# Designing a minibinder against a Burkholderiales nucleotidyltransferase domain protein

A valine in a loop, flanked by a proline, a leucine and a phenylalanine, is the landmark of this site on a polymerase beta nucleotidyltransferase domain-containing protein from Burkholderiales. The binder is a small helical protein of 77 residues.

Target sequence: MRYGLSSQVIEQLRTVFSKYPTIEVVYLFGSRASGHFKDGSDIDLAVVASAMTESNFNSLWNEIDALPLVFKVDCIHFEKLENEALKKNILKNGVQFYPA

Starting binder: MRERLRAFFNRHGHSDVEEEHIDRIVRKVRKIKAGELDMDAVLDNVMEFLGLDPERDREERQRVRSALADLFLELTQ

In silico complex, binder last:
């Protein structure tokens, strides 16, 4: 059990990410990265993929949505994020989620 | 139907569950009805969302399964 998530949940997400070769790294951030999470806490993921198109990102989002997950998965495209303070926080405090 | 899920969450100490969580579960059950997802997979994810272990909390797993099955039957196609 990592980040308060079962290996099954983690593997389901990583399998989706593995289909997109433009993904450089995925950081887990937010409450699960800081250790201040509850059972139903969101899964906050920042996808670093400078070469990923908007169309590819939409496909990624749709595949995550198609998983049997009932958690809210906040999947953001890091390079499109406008909040510079959040970007710095993700780089400083985020946990590498993918690749393992 | 939504009320049954909400009552179920309240009994397990999740009285602050948002409508978005309920909507997501309903959506996943619709996908089961469409043959796109497996009931056991969704069931185990609901268990984990509630902080329960599907292998250790077997009686509770049956209760969650029953709640999802009721929802499955009530959803119009």
């Amino acid at each position: 059990m990592r980040y308060g998530l079962s290996s099954q949940v983690i593997e389901q997400l990583r399998t989706v990410f593995s289909k997109y070769p433009t993904i450089e790294v995925v950081y887990l951030f937010g409450s699960r990265a800081s250790g201040h999470f509850k059972d139903g806490s969101d899964i906050d993921l920042a996808v670093v993929a400078s070469a990923m198109t908007e169309s590819n990102f939409n496909s990624l989002w749709n595949e995550i949505d198609a998983l049997p997950l009932v958690f809210k998965v906040d999947c953001i495209h890091f390079e499109k994020l406008e909040n510079e303070a959040l970007k710095k926080n993700i780089l400083k405090n985020g946990v590498q989620f993918y690749p393992a | 139907m939504r009320e049954r899920l909400r009552a179920f969450f309240n009994r397990h100490g999740h009285s602050d569950v948002e409508e978005e969580h309920i909507d997501r579960i309903v959506r996943k059950v619709r996908k089961i009805k469409a043959g796109e997802l497996d009931m056991d997979a969704v069931l185990d994810n609901v268990m984990e969302f509630l902080g329960l272990d599907p292998e250790r909390d077997r009686e509770e797993r049956q209760r969650v399964r029953s709640a999802l099955a009721d929802l499955f039957l009530e959803l119009t196609q």

The valine is the target's Val70. Each candidate makes substitutions in the binder that is the running best and is compared with it; the residues they contact belong to the target. All structures and outcomes here are computed predictions, untested by experiment.

Candidate 1 combines K28R and N45Q. The binder's Lys28, in helix 2, hydrogen-bonds to the backbone of the target's Asp65 and Leu67. Asn45, in helix 3, bonds to the Pro68 backbone and rests against Pro68, Leu69 and Val70. The pair is predicted to bind far worse and is dropped. No reliable pose emerges. Both replacements are longer and may overshoot their backbone partners, though either could be responsible.

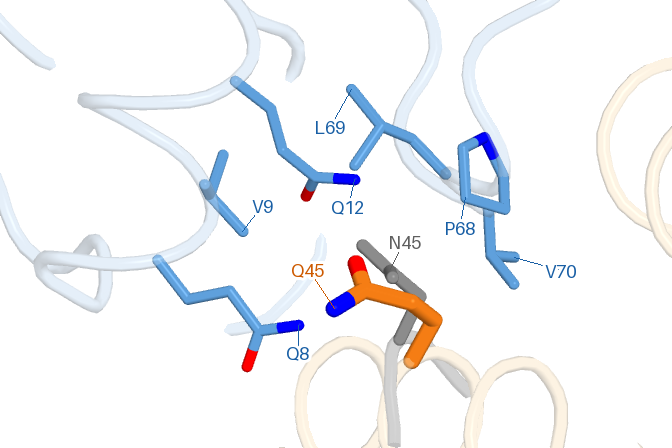
N45Q is shown near the target's Pro68, Leu69 and Val70, with the old side chain gray, the new one orange and target residues blue. Each close-up shows one of several predicted models, with close polar atoms joined by dashes; some don't hold up in repeat predictions, and the text doesn't count them.

Candidate 2 makes R24V and F49I. Arg24, in helix 2, bonds to the Val70 backbone and lies against Val70, Phe71 and Lys72; Phe49, in helix 3, covers Gly40, Val70 and Phe71. The changes are predicted to be tolerated, with no clear gain, so the starting design stays. Val24 retains contact with Val70, and Ile49 reaches the same partners as the ring, which may preserve enough nonpolar packing.

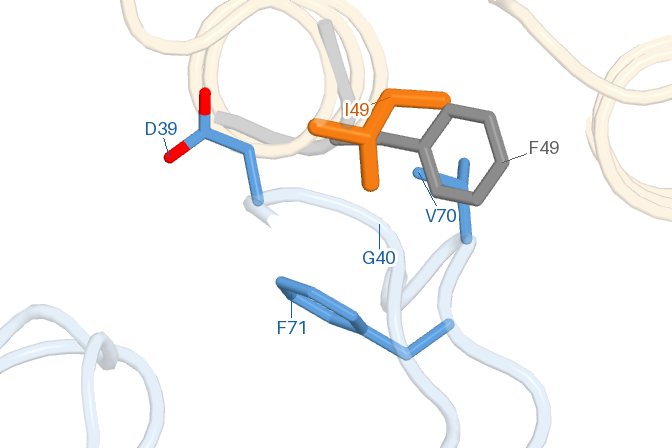
F49I is shown beside the target's Gly40, Val70 and Phe71.

Candidate 3 tries K28I, removing the amine that bonds to the Asp65 and Leu67 backbone. It is predicted to diminish binding and is set aside. Ile28 settles against Pro68, while the binder's Arg24 leaves Val70 and Phe71 to take over the lysine's partners and form a salt bridge with Asp65. In this setting, the exchange apparently costs more than it returns.

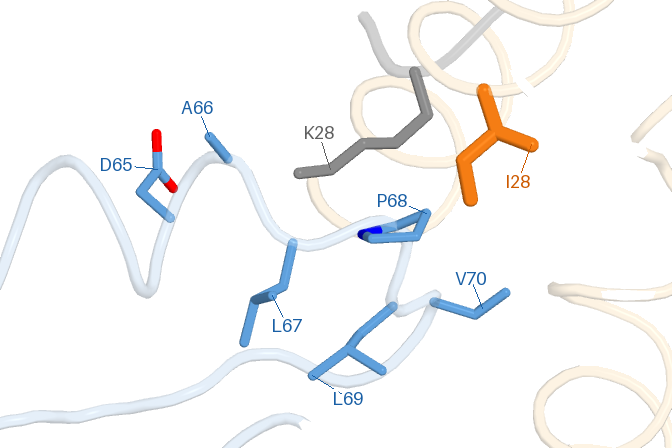
K28I is shown along the target's Asp65, Leu67 and Pro68.

Candidate 4 introduces A41Y, V46Y and L50Y in helix 3, where Ala41 touches Pro68, Val46 touches Val70 and Leu50 grazes Asp39. The result is a large predicted loss, and none is kept. The complex cannot be placed with confidence. The bulky rings may crowd the interface or disturb the binder's own core.

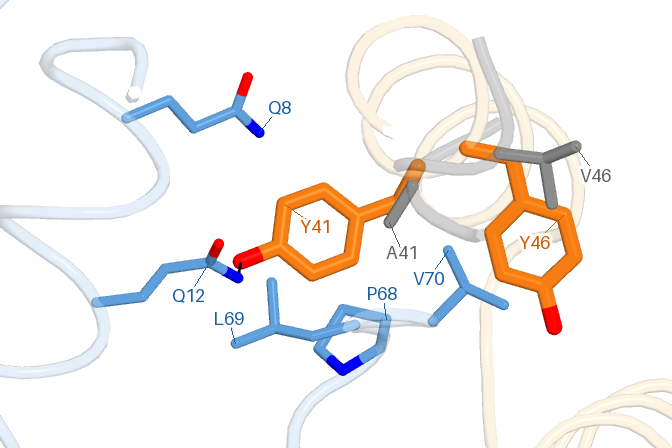
A41Y and V46Y are shown near the target's Pro68, Leu69 and Val70.

Candidate 5 makes I25M in helix 2, where Ile25 sits against Val70. It is predicted to bind better and becomes the running best. Met25 itself hardly reaches Val70, but the binder's Asn45 shifts its backbone hydrogen bond from Pro68 to Val70 and gains contact with Phe71. An unbranched, flexible side chain may let the helices seat differently around the loop.

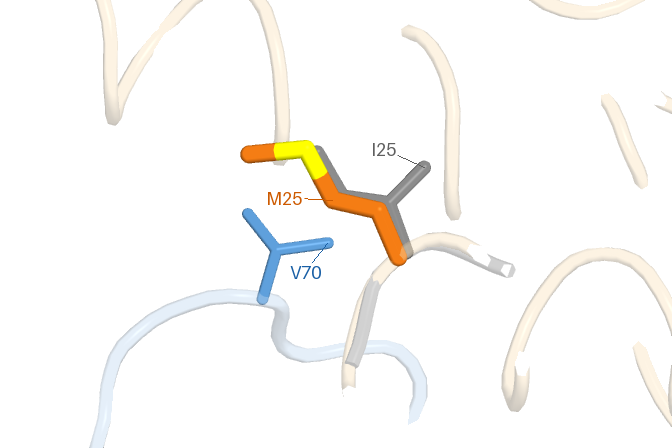
I25M is shown next to the target's Val70.

Candidate 6 brings together H14Y, K28I and E48N. His14, in a binder loop, brushes Asp39 and Gly40; Lys28 bonds to the Asp65 and Leu67 backbone; and Glu48, in helix 3, hydrogen-bonds to Ser6 and touches Phe71. The set is predicted to boost binding greatly, and all three are carried forward. Tyr14 lies against Gly40, and Ile28 against Pro68, with the binder's Arg24 again inheriting the lysine's backbone partners. Asn48 bonds to the Gly4 and Ser6 backbone and nestles against Leu5, Ser6 and Phe71, a spot that may suit a short, neutral amide. No single substitution can take the credit, but K28I, unfavorable earlier, fits within this combination.

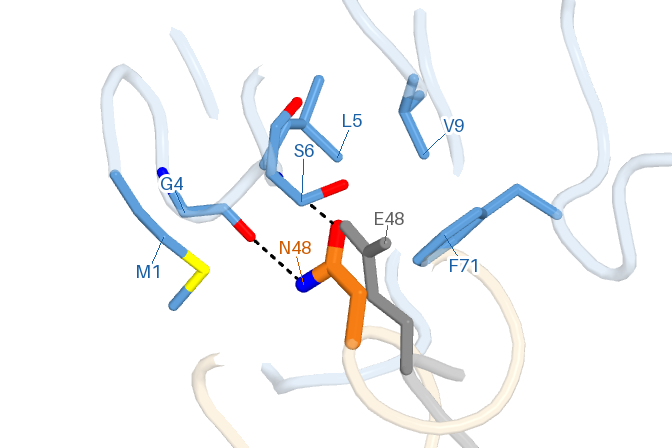
E48N is shown among the target's Gly4, Leu5, Ser6 and Phe71.

Candidate 7 pairs R11E with H21N. Arg11, in helix 1, has no lasting contact with the target, while His21, in helix 2, leans on Val70. The pair is predicted to be advantageous and becomes the running best. Glu11 also stays clear, but Asn21 hydrogen-bonds to the Val70 backbone. Elsewhere, the binder's Ile28 gains Leu69 and its Asp44 bonds to Ser6. The amide's new bond is a plausible cause, although an indirect effect of Glu11 cannot be excluded.

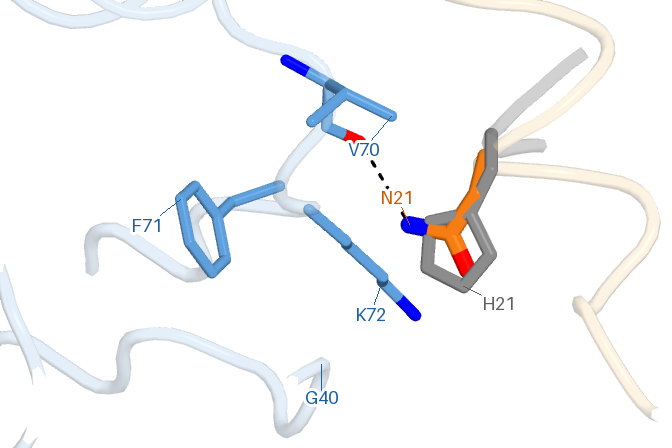
H21N is shown near the target's Gly40, Val70, Phe71 and Lys72.

Candidate 8 makes R24L, R27L and G51A. Arg24 now bonds to the backbone of Asp65, Leu67, Leu69 and Phe71 and touches Val70. Both it and Arg27, a turn further along helix 2, form salt bridges with Asp65, while Gly51, in a loop, skims Asp39. The changes are predicted to be severely damaging and are discarded. No dependable pose remains, plausibly because leucine offers neither charge nor side-chain hydrogen bonds, though Ala51 may contribute.

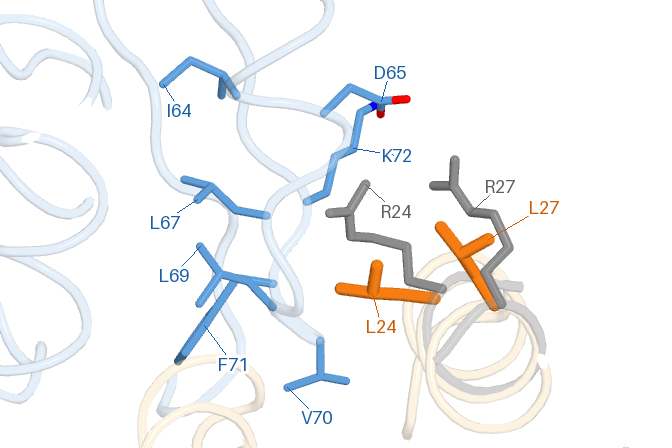
R24L and R27L are laid onto the running best's pose, near the target's Asp65, Leu67, Leu69 and Phe71.

Candidate 9 tests F49L, replacing the ring that spans Gly40, Val70 and Phe71. This candidate is predicted to bind much worse and goes no further. Of those partners, Leu49 keeps only Val70, and the binder's Tyr14 loses its packing on Gly40. Leucine seems to bridge the two target loops poorly. Since isoleucine reached both in candidate 2, shape and surroundings probably matter more than aromaticity itself.

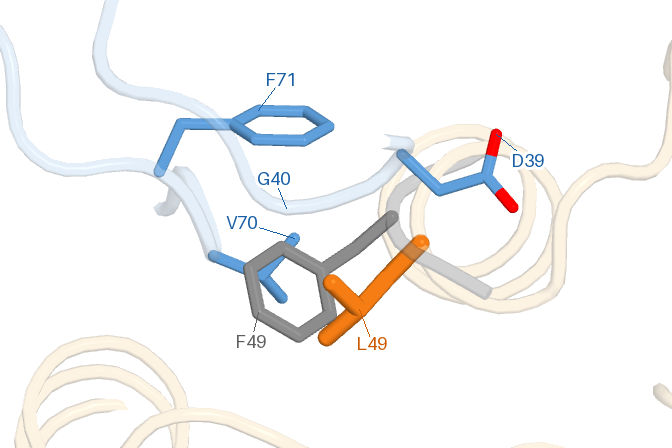
F49L is shown with the target's Gly40, Val70 and Phe71.

Candidate 10 combines R27L and K31N in helix 2. Arg27 pairs with Asp65, and Lys31 makes only glancing contact with Ala66. A large predicted loss follows, so the running best stands. The model finds no convincing arrangement. Losing the salt bridge is the likelier explanation, but both substitutions remove positive charge and their effects are not separated.

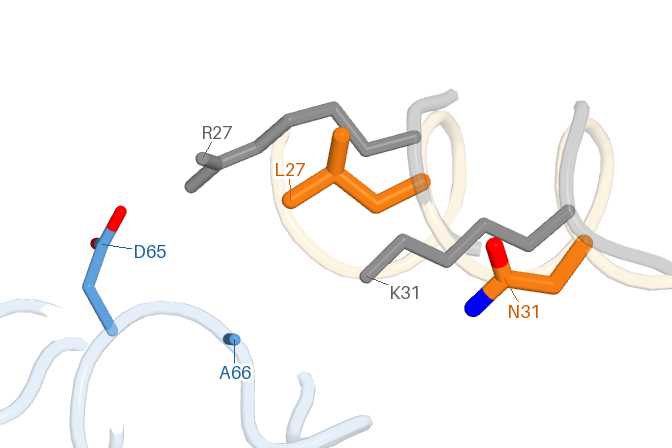
R27L and K31N are laid onto the running best's pose, beside the target's Asp65 and Ala66.

Candidate 11 makes R24E and L50M. Arg24 holds Asp65 and the loop backbone, whereas Leu50 scarcely meets Asp39. The pair is predicted to diminish binding and is not kept. Glu24 still touches Val70 but loses the hydrogen bonds and puts a negative charge near Asp65; Met50 makes no consistent contact. Repulsion probably contributes, although the contacts do not explain why the loss is milder than for other replacements of Arg24 in this design.

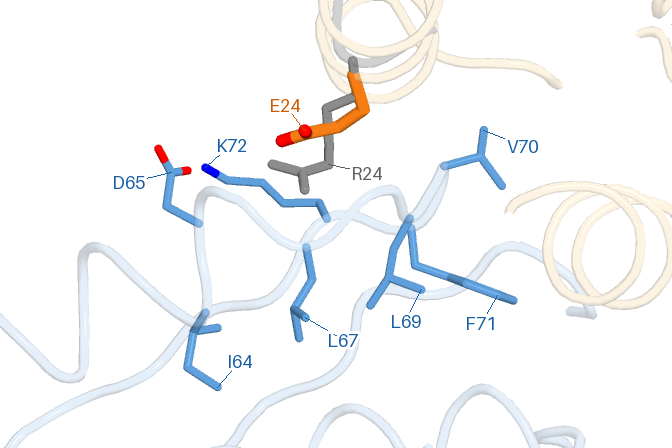
R24E is shown near the target's Asp65, Leu67, Val70 and Phe71.

Candidate 12 applies M25I, restoring the starting residue where Met25 now rests on Val70. The reversal is predicted to be strongly damaging, and methionine stays. Ile25 also touches Val70, yet the binder's Tyr14 loses both its packing and its backbone hydrogen bond at Gly40. Together with candidate 5, this suggests that position 25 acts by positioning other parts of the binder.

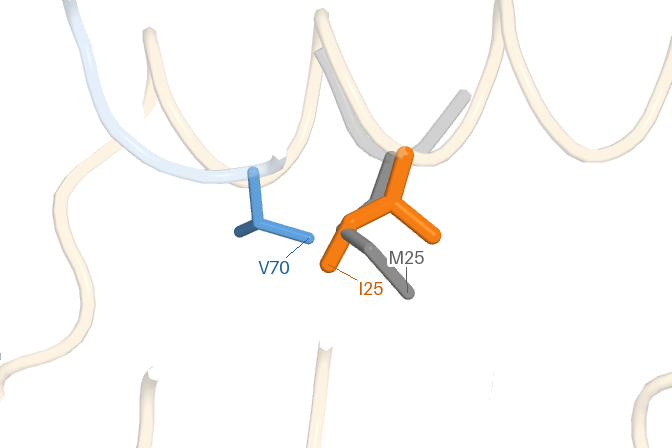
M25I is shown beside the target's Val70.

Candidate 13 introduces R24K, K31M and L37I. Arg24 links Asp65 to the loop backbone, Lys31 brushes Ala66, and Leu37, in a binder loop, touches Pro68. The candidate is predicted to bind far worse and is dropped. Met31 and Ile37 both contact Pro68. Lys24 keeps the salt bridge and the Asp65 backbone bond, but loses the bonds to Leu67, Leu69 and Phe71. A lone amine probably cannot match the reach of arginine's broad guanidinium group, though the other substitutions may share the blame.

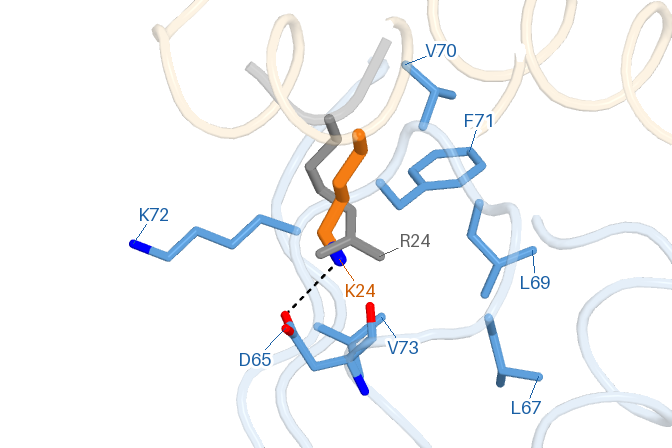
R24K is shown with the target's Asp65, Leu67, Leu69, Val70 and Phe71.

Candidate 14 makes N21H and I28K, returning both to their starting identities. Asn21 bonds to the Val70 backbone, and Ile28 lies on Pro68 and Leu69. The predicted loss is large, and neither is adopted. His21 only skims Gly40 and Val70, Lys28 resumes its bonds to Asp65 and Leu67, and the binder's Tyr14 lets go of Gly40. Lysine may now compete for backbone groups that Arg24 already serves, but the missing Asn21 bond could matter as much.

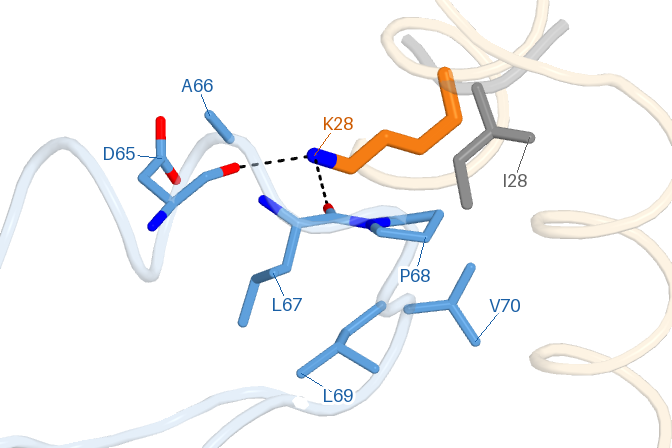
I28K is shown along the target's Asp65, Leu67, Pro68 and Leu69.

Candidate 15 tries R24V alone, removing the side chain that engages Asp65 and the backbone from there to Phe71. It is predicted to diminish binding sharply, so arginine stays. No trustworthy pose is found. The same substitution was tolerated alongside F49I in candidate 2, when Lys28 still held the Asp65 and Leu67 backbone. With isoleucine at 28, the interface appears to depend much more on Arg24.

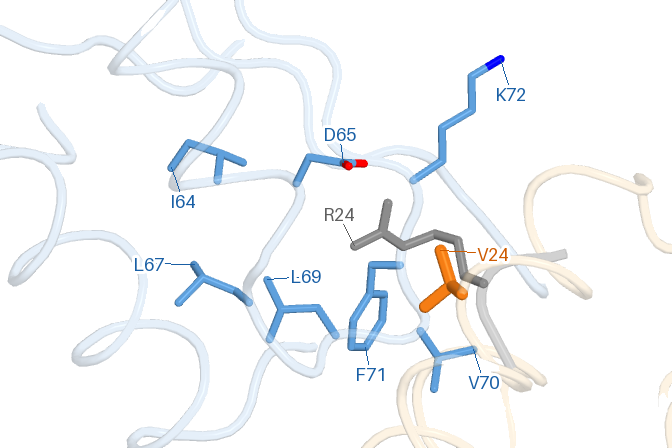
R24V is shown near the target's Asp65, Leu67, Leu69 and Phe71.

Candidate 16 pairs R24N with L50F, changing the arginine that grips Asp65 and the loop, and the leucine that grazes Asp39. It is predicted to bind much worse and is set aside. Asn24 bonds to the Val70 and Phe71 backbone, while Phe50 remains marginal. The binder's Arg27 loses its salt bridge, and Tyr14 leaves Gly40. Asparagine, short and uncharged, seems unable to hold the Asp65 end of the site.

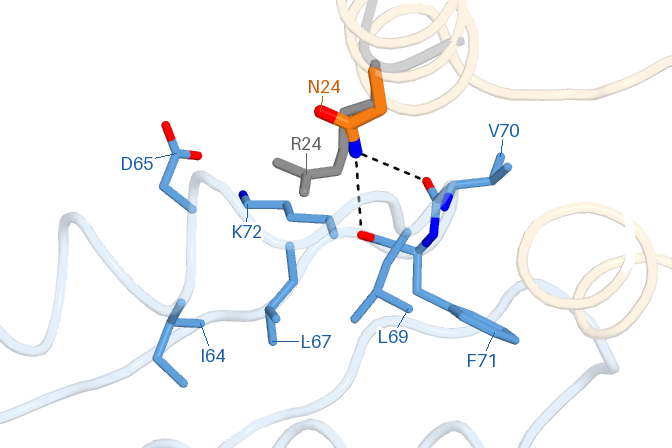
R24N is shown with the target's Asp65, Val70 and Phe71.

Candidate 17 combines Y14V, D44E and F49M. Tyr14 rests on Gly40 and bonds to its backbone; Asp44, in helix 3, bonds to Ser6 and touches Gln8; and Phe49 spans Gly40, Val70 and Phe71. The set is predicted to be very damaging and is discarded. Glu44 adds a bond to the Gln8 backbone and Met49 keeps the ring's partners, but Val14 has no persistent contact. Losing the tyrosine is a reasonable suspect, although it is not tested alone.

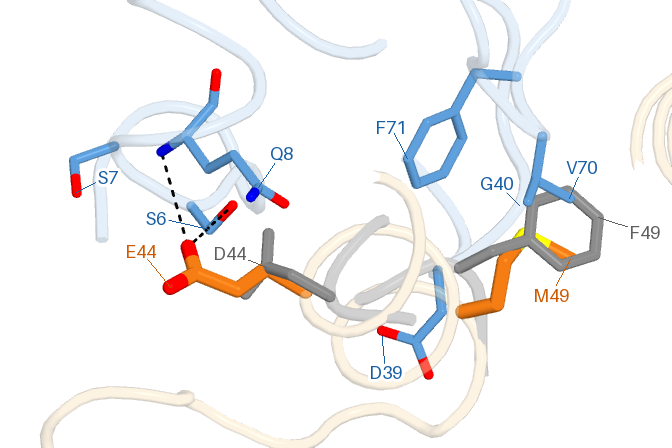
F49M and D44E are shown near the target's Ser6, Gln8, Gly40, Val70 and Phe71.

Candidate 18 makes K31I, F49M and P54V. Lys31 and the loop residue Pro54 lightly touch Ala66 and Met1, respectively, while Phe49 covers Gly40, Val70 and Phe71. This is a large predicted loss, leaving the running best unchanged. Ile31 and Val54 make no stable contacts. Met49 keeps Val70 and Phe71, but both it and the binder's Tyr14 lose Gly40. A flexible chain may support this edge less reliably than a ring, though the other changes cloud that reading.

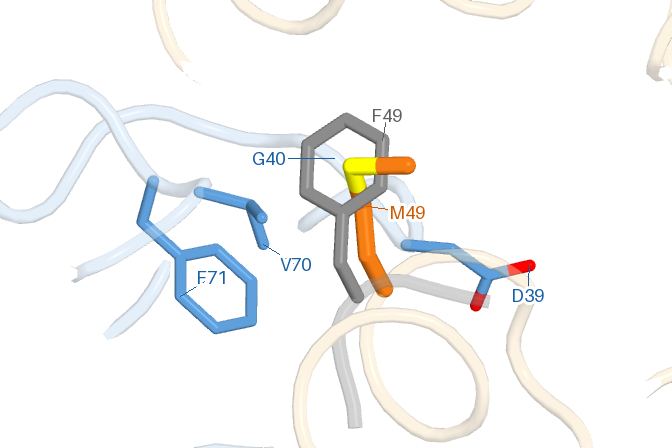
F49M is shown beside the target's Gly40, Val70 and Phe71.

The best design overall is candidate 7, which carries R11E, H14Y, H21N, I25M, K28I and E48N. It has a confidently modelled interface and is predicted to bind far better than the starting design.

Final binder: MRERLRAFFNEHGYSDVEEENIDRMVRIVRKIKAGELDMDAVLDNVMNFLGLDPERDREERQRVRSALADLFLELTQ

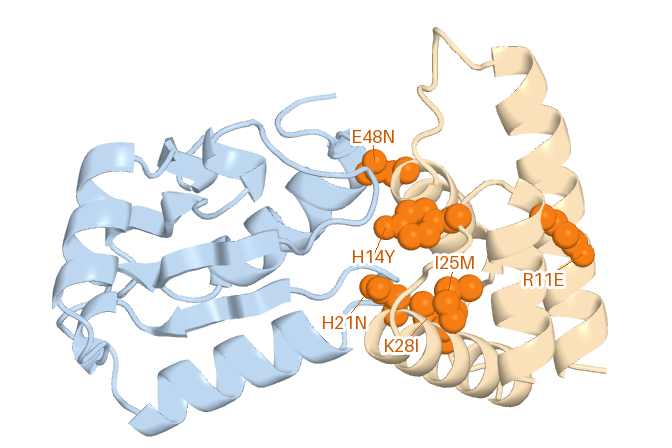
The final complex is shown with the target pale blue, the binder pale orange and side chains that differ from the start as orange spheres.

The predictions favor a binder that satisfies the backbone of the target's Asp65 to Phe71 stretch while enclosing its nonpolar side chains. On the binder, Arg24 is central, supplying hydrogen bonds and joining Arg27 in pairing with the target's Asp65. Short amides at 21 and 45 bond to the same loop, and another at 48 reaches the backbone of the target's Gly4 and Ser6. The binder's Asp44 and Glu20 add polar contacts with the target's Ser6 and Lys72, respectively.

For packing, the predictions favor the binder's flexible Met25 and compact Val46 against the target's Val70, Ile28 on Pro68 and Leu69 in the final context, Tyr14 on Gly40, and Phe49 bridging Gly40, Val70 and Phe71. In that setting they disfavor replacing Arg24, isoleucine at 25 and leucine at 49. On the weaker evidence of combined substitutions, they also disfavor removing Arg27 or Tyr14 and crowding helix 3 with tyrosines. These preferences depend on neighboring residues, so a substitution tolerated in one design needs checking again in the next.